The site on this target, a secreted protein-like protein from Hirschia, posed a problem of mixed chemistry. A short loop with both positive and negative charges and free backbone groups lay between helical stretches bearing hydrophobic and basic side chains. The binder, an antibody Fv, had to cover the nonpolar surface without leaving the polar groups unpartnered.

Target sequence: MRYSFKAIQRSLVFSTLAAASIFITANAQQLSADQSLTIKRDLAGVLGEVHYIRTLCNGSKDQYWRNFMSDFLKHEAISQQRKSLFTAAFNRGYKFQSQRLSRCDSKVAILEVTLASKGRRMAESIAAQYMN

Starting Fv: VH: DVQLQESGPSLVKPSQTLSLTCSVTGDSVSFDFWSWIRKFPGNRLEYMGYVHIEGVTSYNPSLKSRISITRDTSKNQYYLDLNSVTTEDTATYYCANGWLEYWGQGTLVTVSA VL: DIVLTQSPATLSVTPGNSVSLSCRASQSVGSNLHWYQQKSHESPRLLIKAASTLESGIPSRFSGSGSGTDFTLSINSVETEDFGMYFCQQDSTLPDTFGGGTKLEIK

A model of the two together, with the target as the first chain:
């Protein structure tokens, strides 16, 4: 079974984050700085998790989620401190799944889809603070 | 070591809901996928479904309208609810992890009037 | 659903002899085929995972082979504790399915 979540996730996050770099606004529903940073760090962690799963199921040449993470860092890691924070979260997510998942089966494939949806919701929450 | 143990009623009347609990003790192997399996008279095994600690479920289509698998990670327990049972649901019920490496002892549930 | 067909249904053997059990899948499961033993009044016990990987604590007289649709469990020099039911199981495609079993019994 092929999985096909990548186009929706990539388009939503990249498009939204690039646009947001031009326009930063406060609104009544704006996340606090700590809440926003926490969601971004958690998204980086989810990207690490789905990256492990993707390589487990499709082989180490499948770099889709790591490439997504690279673009995420480009747009959201505006300092070395943030870059380090998000990279550490990605690596922890990868390691977390690598310690638990040793082979690909149907349950693991569904887990990738579910985690990608969780990541998409986080990305939408991040994008909302730029789109208002 | 990981240990799993089923608990719940051994006798259920037709049309009622069969509810079982799996209690898990031991190390971190128990943190990902949690499965229910049953064995009918005549040695036929049926995979019923699973729940993942993140809440993902998947159910055997033969049961999908009747089955619910839930978990309480704070108690290290997960649960099977099977609605509207008939005598054909008489089986030994097992809990197991997602790769079916660790199994509970099994509990015989009889459905009869 | 993927149907797993085990043969023979019953296999009678004198302890000390070697046997092979067959599991055939209705479509490819890759290497996602696993073997279990179940003795009377016990829970299933994982023997072989992923077609050929011996589970920790299982005697080396057990081995598995195959991929795709045709799989074999081999027991070299059957011992008296080996009698019981043997099941194959696939988890390549939901729902997971089990074979009908092979009963290994004393001749």

All structures were computed, and each effect came from comparing predicted interfaces rather than from measurement. H: and L: mark the binder's heavy and light chains, each numbered sequentially rather than by an antibody scheme; unprefixed residues belong to the target. Each trial modified, and was compared with, the best design so far, called the reference.

## Trial 1: light CDR1

L:H34D replaced a histidine that rested against Arg103 in the target loop. With this replacement, the binder was predicted to bind far less strongly, and the reference stood. No reliable pose emerged. A carboxylate might seem a natural partner for arginine, but Arg103 already paired with L:Asp91, and the shorter aspartate probably gave up useful ring contact while crowding in more negative charge.

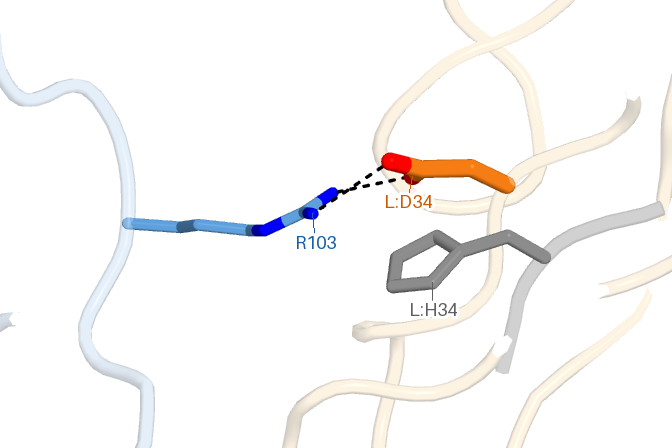
L:H34D beside target Arg103, with the old side chain gray, the new one orange and target residues blue. The close-ups each come from a single predicted structure, whose polar contacts are dashed; the text goes by what most predictions agree on, which may be fewer bonds.

## Trial 2: heavy CDR3

H:W99D replaced a tryptophan that lay against Leu101 and Arg103 and hydrogen-bonded to Asp105. Computed against the reference, the outcome was negative for binding, and the variant was dropped. Its placement was uncertain. Aspartate presumably could not cover the surface that the indole had, and it put an acid where Asp105 had found a hydrogen-bond donor.

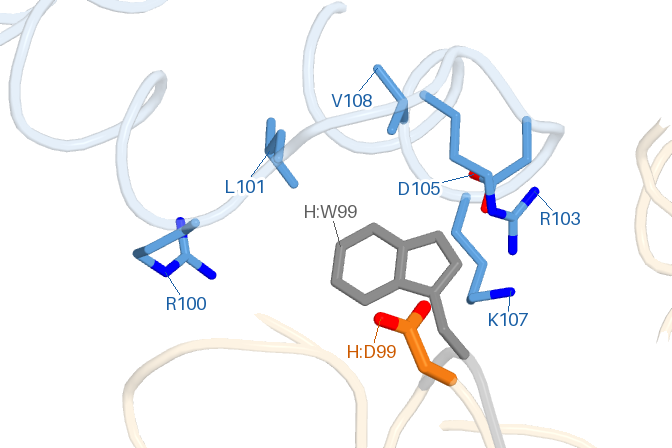
H:W99D with target Leu101, Arg103, Asp105 and neighbors.

## Trial 3: light CDR3

L:D91N+L:D96E altered two acids. L:Asp91 formed a salt bridge with Arg103, lay against the like-charged Asp105 and made backbone hydrogen bonds with Ser106; L:Asp96 only grazed Ser106 and Lys107. The predicted call was reduced binding, so neither was kept. The variant found no dependable pose. Losing the salt bridge may have outweighed any relief of repulsion from Asp105, though the two replacements were not separated.

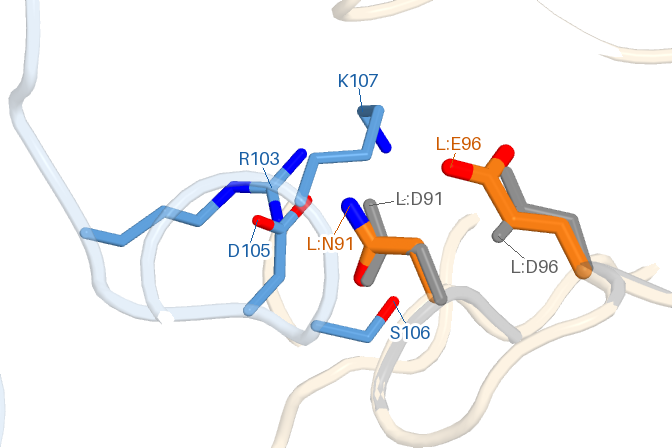
L:D91N+L:D96E, laid onto the reference pose, with target Arg103, Asp105, Ser106 and Lys107.

## Trial 4: light CDR1 and CDR3

L:N32L+L:T93S changed an asparagine hydrogen-bonded to the backbone of Cys104 and a threonine that brushed Ser106. Carrying both, the binder formed a predicted interaction far weaker than that of the reference, which stayed. New contacts could not be assigned. Leucine's side chain cannot hydrogen-bond, so an unpartnered target backbone group was a plausible cost.

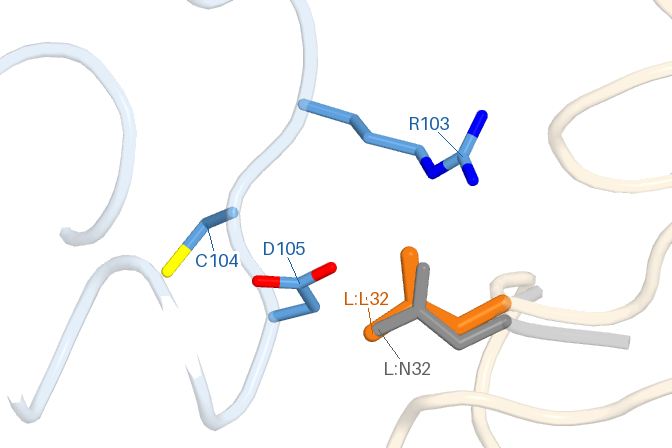
L:N32L near target Arg103, Cys104 and Asp105.

## Trial 5: heavy CDR1

H:D32E lengthened an acid that had only marginal contact with Arg100. Predicted binding strength seemed about level with the reference, which was retained. The glutamate settled against Arg100 but formed no salt bridge. Extra contact with a long, flexible side chain was apparently worth little here.

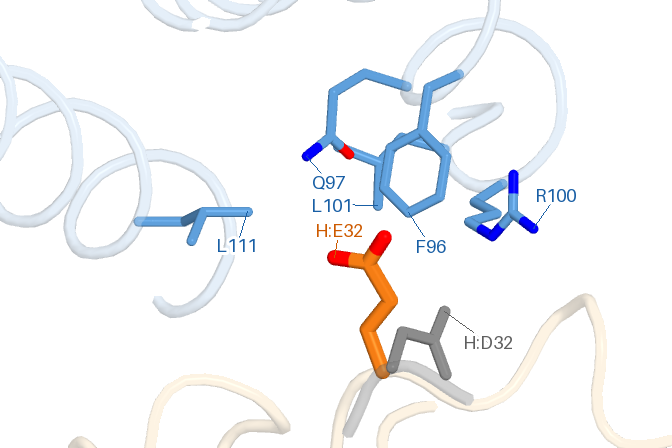
H:D32E with target Phe96, Arg100 and neighbors.

## Trial 6: both CDR2 loops

H:Y50H+H:V56A+L:A50F replaced a tyrosine lying against Lys107, a valine against Thr114 and an alanine just within reach of Arg103. Predicted binding went down sharply, and all three were discarded. The complex was too uncertain to interpret. The smaller heavy-chain residues may have lost contact with the helix, or the phenylalanine may have crowded Arg103.

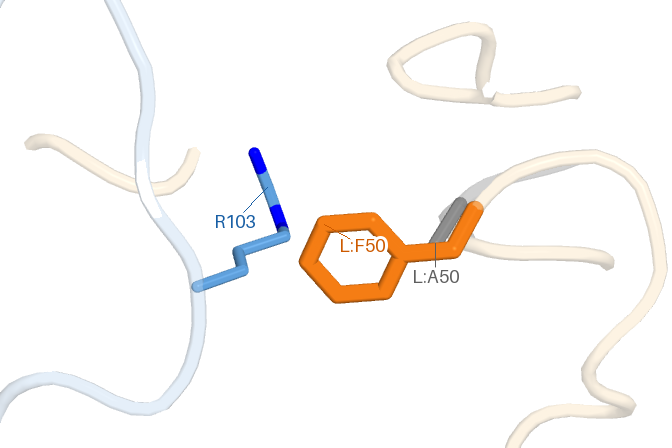
L:A50F, laid onto the reference pose, beside target Arg103.

## Trial 7: light CDR1 and CDR3

L:N32T+L:T93L changed the hydrogen-bond partner of the Cys104 backbone and the threonine at the edge of Ser106. So edited, the binder was expected to bind far less strongly, and the reference held. No trustworthy pose was obtained. Threonine can hydrogen-bond but is shorter than asparagine and may not have reached; the bulkier leucine could also have contributed.

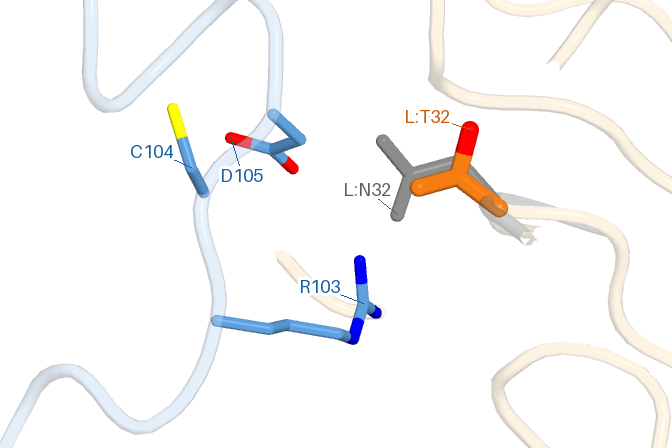
L:N32T, laid onto the reference pose, near target Arg103, Cys104 and Asp105.

## Trial 8: heavy CDR1 and light CDR3

H:F33Y+L:D91N+L:T93N added a hydroxyl to the ring contacting Lys107 and Leu111, neutralized the acid paired with Arg103 and replaced the threonine skimming Ser106. The computed outcome was strongly negative for binding, and the set was dropped. The binder could not be placed reliably. Both variants containing L:D91N had now fallen short, suggesting that its charge mattered, although a hydroxyl near Leu111 might also have been costly.

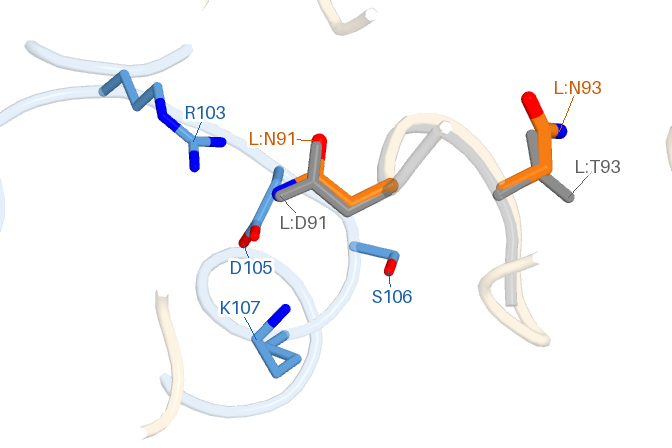
L:D91N+L:T93N, laid onto the reference pose, with target Arg103, Asp105, Ser106 and Lys107.

## Trial 9: both CDR1 loops

H:F31T+L:N32D replaced a phenylalanine in glancing contact with Arg100 and the asparagine bonded to Cys104. The prediction called for reduced binding, leaving the reference unchanged. The pose was again unresolved. Aspartate keeps asparagine's shape but loses its donor group and brings negative charge near Asp105. A need for that amide would fit all three replacements of L:Asn32, though none was tested alone.

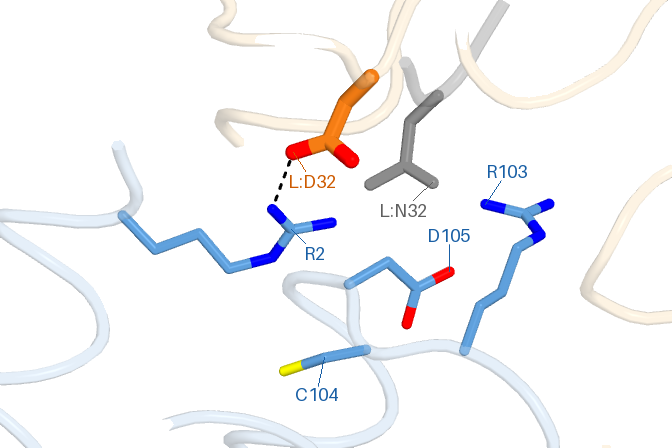
L:N32D with target Arg103, Cys104, Asp105 and Arg2.

## Trial 10: light CDR3

L:S92I replaced a serine that scarcely met Ser106. Carrying it, the binder formed a stronger predicted interaction, and this variant became the reference. The isoleucine made equally little contact, and L:Leu94 lost its contact with Ser106, so the contacts did not explain the gain. A branched side chain may have steadied the loop holding L:Asp91.

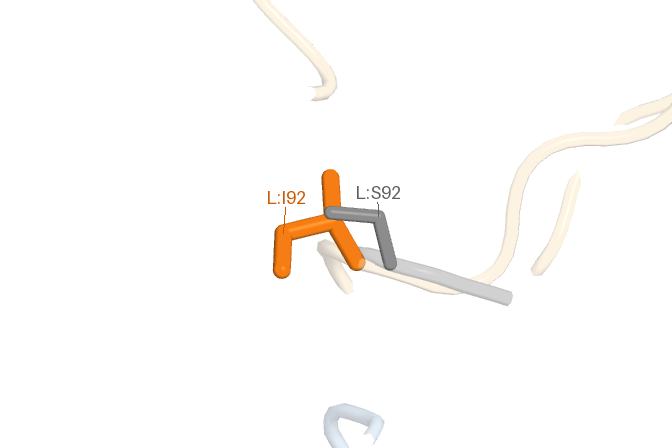
L:S92I, with no target residue close enough to be drawn.

## Trial 11: heavy CDR3

H:G98L+H:W99Y changed a glycine whose backbone hydrogen-bonded to Lys107 and the tryptophan lying on Leu101 and Arg103. Predicted binding strength seemed higher than for the reference, and both replacements were carried forward.

The leucine packed against Lys107 and Val108 in place of glycine's hydrogen bond. The tyrosine kept the ring contacts and added hydrogen bonds to the backbone of Ser102 and Arg103. Elsewhere, H:His52 gained contact and a hydrogen bond with Thr114 and H:Ile53 met Leu111, while H:Phe33 lost touch with Val108. Filling space beside the helix and satisfying the loop backbone could both have helped, but their shares were unknown.

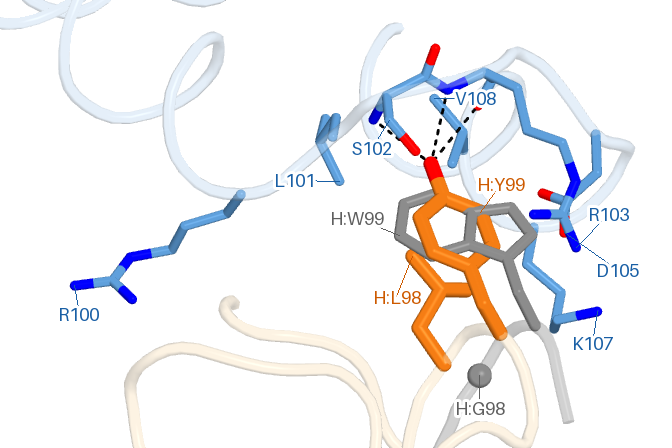
H:G98L+H:W99Y with target Leu101, Ser102, Arg103, Lys107, Val108 and neighbors.

## Trial 12: heavy CDR1 and light CDR3

H:F31S+H:F33W+L:D96Y replaced three residues in contact with the target. In the current reference, H:Phe31 lay against Phe96 and Arg100, H:Phe33 against Lys107 and Leu111, and L:Asp96 formed a salt bridge with Lys107. Predicted binding fell steeply, and none was kept. No credible pose remained. Lost aromatic contact, an oversized indole and a missing counter-charge for Lys107 were all possible causes.

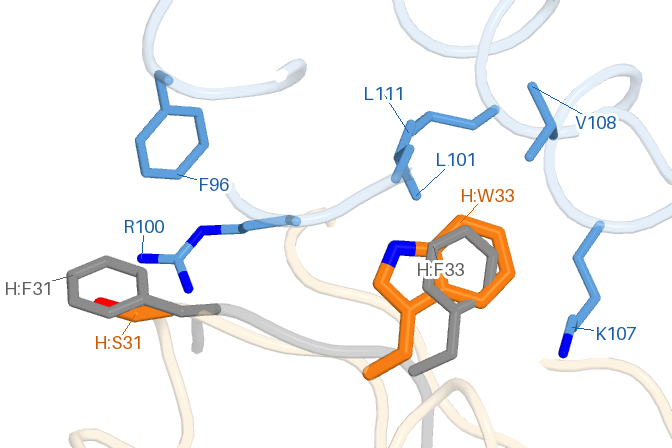
H:F31S+H:F33W with target Phe96, Arg100, Lys107, Leu111 and neighbors.

## Trial 13: heavy CDR2 and CDR3

H:Y50L+H:Y99M replaced two tyrosines, the first against Lys107, the second against Leu101 and Arg103 and bonded to the loop backbone. With these replacements, the binder was predicted to bind far less strongly, so the reference stayed. Its position on the target was ill defined. Both new residues were hydrophobic, which suggested that at least one of these positions also needed a flat ring or a hydroxyl.

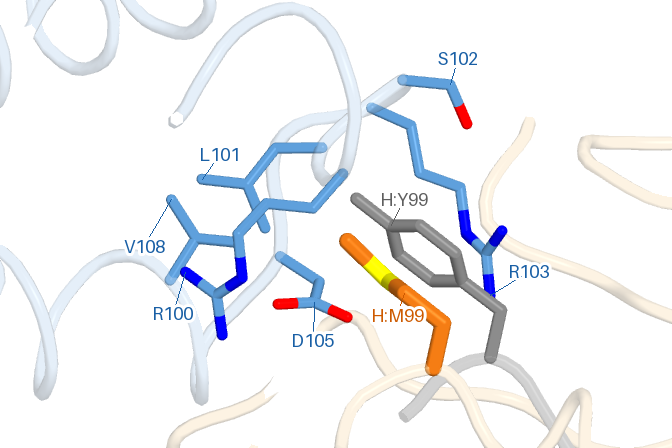
H:Y99M with target Leu101, Ser102, Arg103 and neighbors.

## Trial 14: heavy CDR1 and CDR3

H:F31R+H:Y99W replaced the phenylalanine on Phe96 and Arg100 and returned the tyrosine bonded to the Ser102 and Arg103 backbone to tryptophan. Computed against the reference, the outcome was negative for binding, and the pair was set aside.

The arginine lost the ring's contacts and sat near the like-charged Arg100. Tryptophan still covered Leu101 and Arg103 but traded the backbone hydrogen bonds for one to Asp105. H:Leu98 lost contact with Val108, while L:Leu94 regained Ser106. Either replacement could have accounted for the decline.

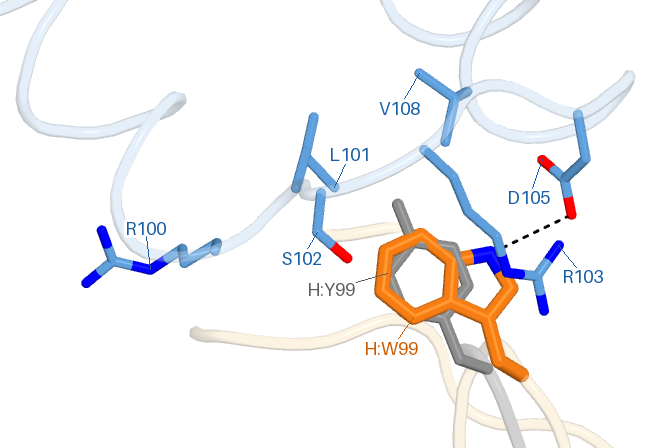
H:Y99W with target Leu101, Ser102, Arg103, Asp105 and neighbors.

## Trial 15: heavy CDR1, heavy CDR2 and light CDR3

H:D32R+H:H52D+L:D96E replaced an aspartate with no steady target contact, a histidine that lay on Leu111 and Thr114 and hydrogen-bonded to the latter, and the aspartate paired with Lys107. The predicted call was enhanced binding, and all three entered the reference.

The glutamate kept the salt bridge and also packed against Lys107, albeit near Asp105. H:Leu98 gained a backbone hydrogen bond to Lys107, and L:Leu94 contacted Ser106. Other changes looked unfavorable: H:Arg32 approached Arg100, H:Glu54 approached Glu49, H:Asp52 only skimmed the helix, and H:Phe31 no longer packed on Arg100. A closer hold on Lys107 may have outweighed these costs, but no replacement was isolated, and L:D96E had also been part of the weaker prediction in trial 3.

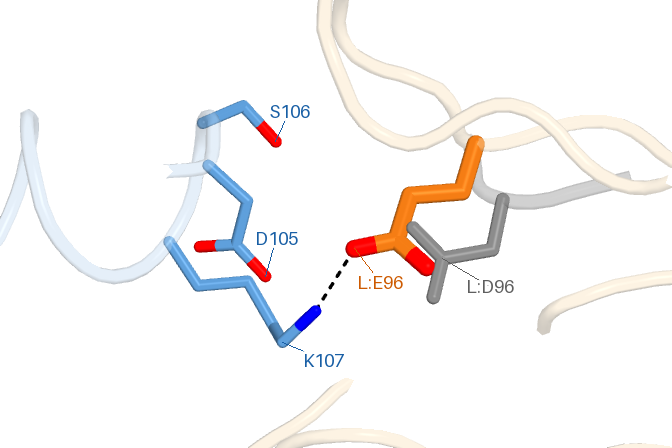
L:D96E with target Asp105, Ser106 and Lys107.

## The resulting design

The best design overall carried H:D32R+H:H52D+H:G98L+H:W99Y+L:S92I+L:D96E. It was predicted to bind far more strongly than the starting Fv, with a confidently modelled interface.

Final Fv: VH: DVQLQESGPSLVKPSQTLSLTCSVTGDSVSFRFWSWIRKFPGNRLEYMGYVDIEGVTSYNPSLKSRISITRDTSKNQYYLDLNSVTTEDTATYYCANLYLEYWGQGTLVTVSA VL: DIVLTQSPATLSVTPGNSVSLSCRASQSVGSNLHWYQQKSHESPRLLIKAASTLESGIPSRFSGSGSGTDFTLSINSVETEDFGMYFCQQDITLPETFGGGTKLEIK

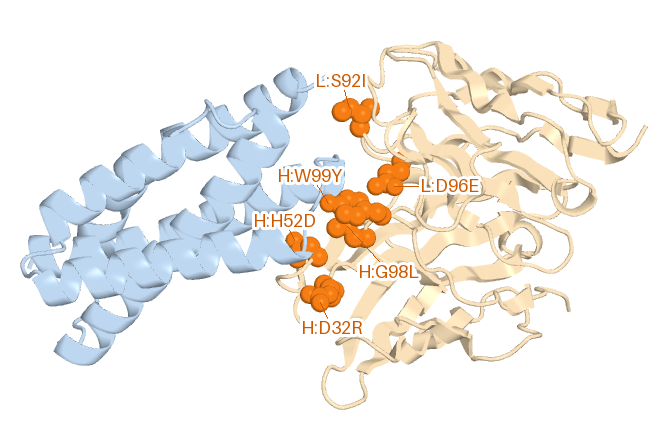
The final complex, with the target pale blue, the binder pale orange and side chains differing from the start as orange spheres.

## What the target wanted

The predictions favored a close hold on Arg103 and Lys107, each through an acid and neighboring rings. Arg103 was held by L:Asp91, L:His34 and H:Tyr99; Lys107 by L:Glu96, H:Phe33 and H:Tyr50, with H:Leu98 alongside. The loop backbone suited precisely placed hydrogen-bonding groups: tyrosine at H:99 for Ser102 and Arg103, and asparagine at L:32 for Cys104.

On the helices, the models favored nonpolar cover, with H:Phe31 on Phe96, H:Leu98 on Val108, H:Phe33 and H:Ile53 on Leu111, and L:Leu94 on Ile110. H:Glu54 supplied a salt bridge to Lys118. Isoleucine at L:92 was the only replacement predicted to help by itself, while H:32 tolerated either charge.

The predictions argued against swapping the rings at L:34 or H:99 for aspartate, even beside an arginine. Less certainly, because the replacements came in groups, they disfavored neutralizing L:91 or L:96, replacing L:Asn32, and altering the aromatic residues at H:31, H:33 and H:50.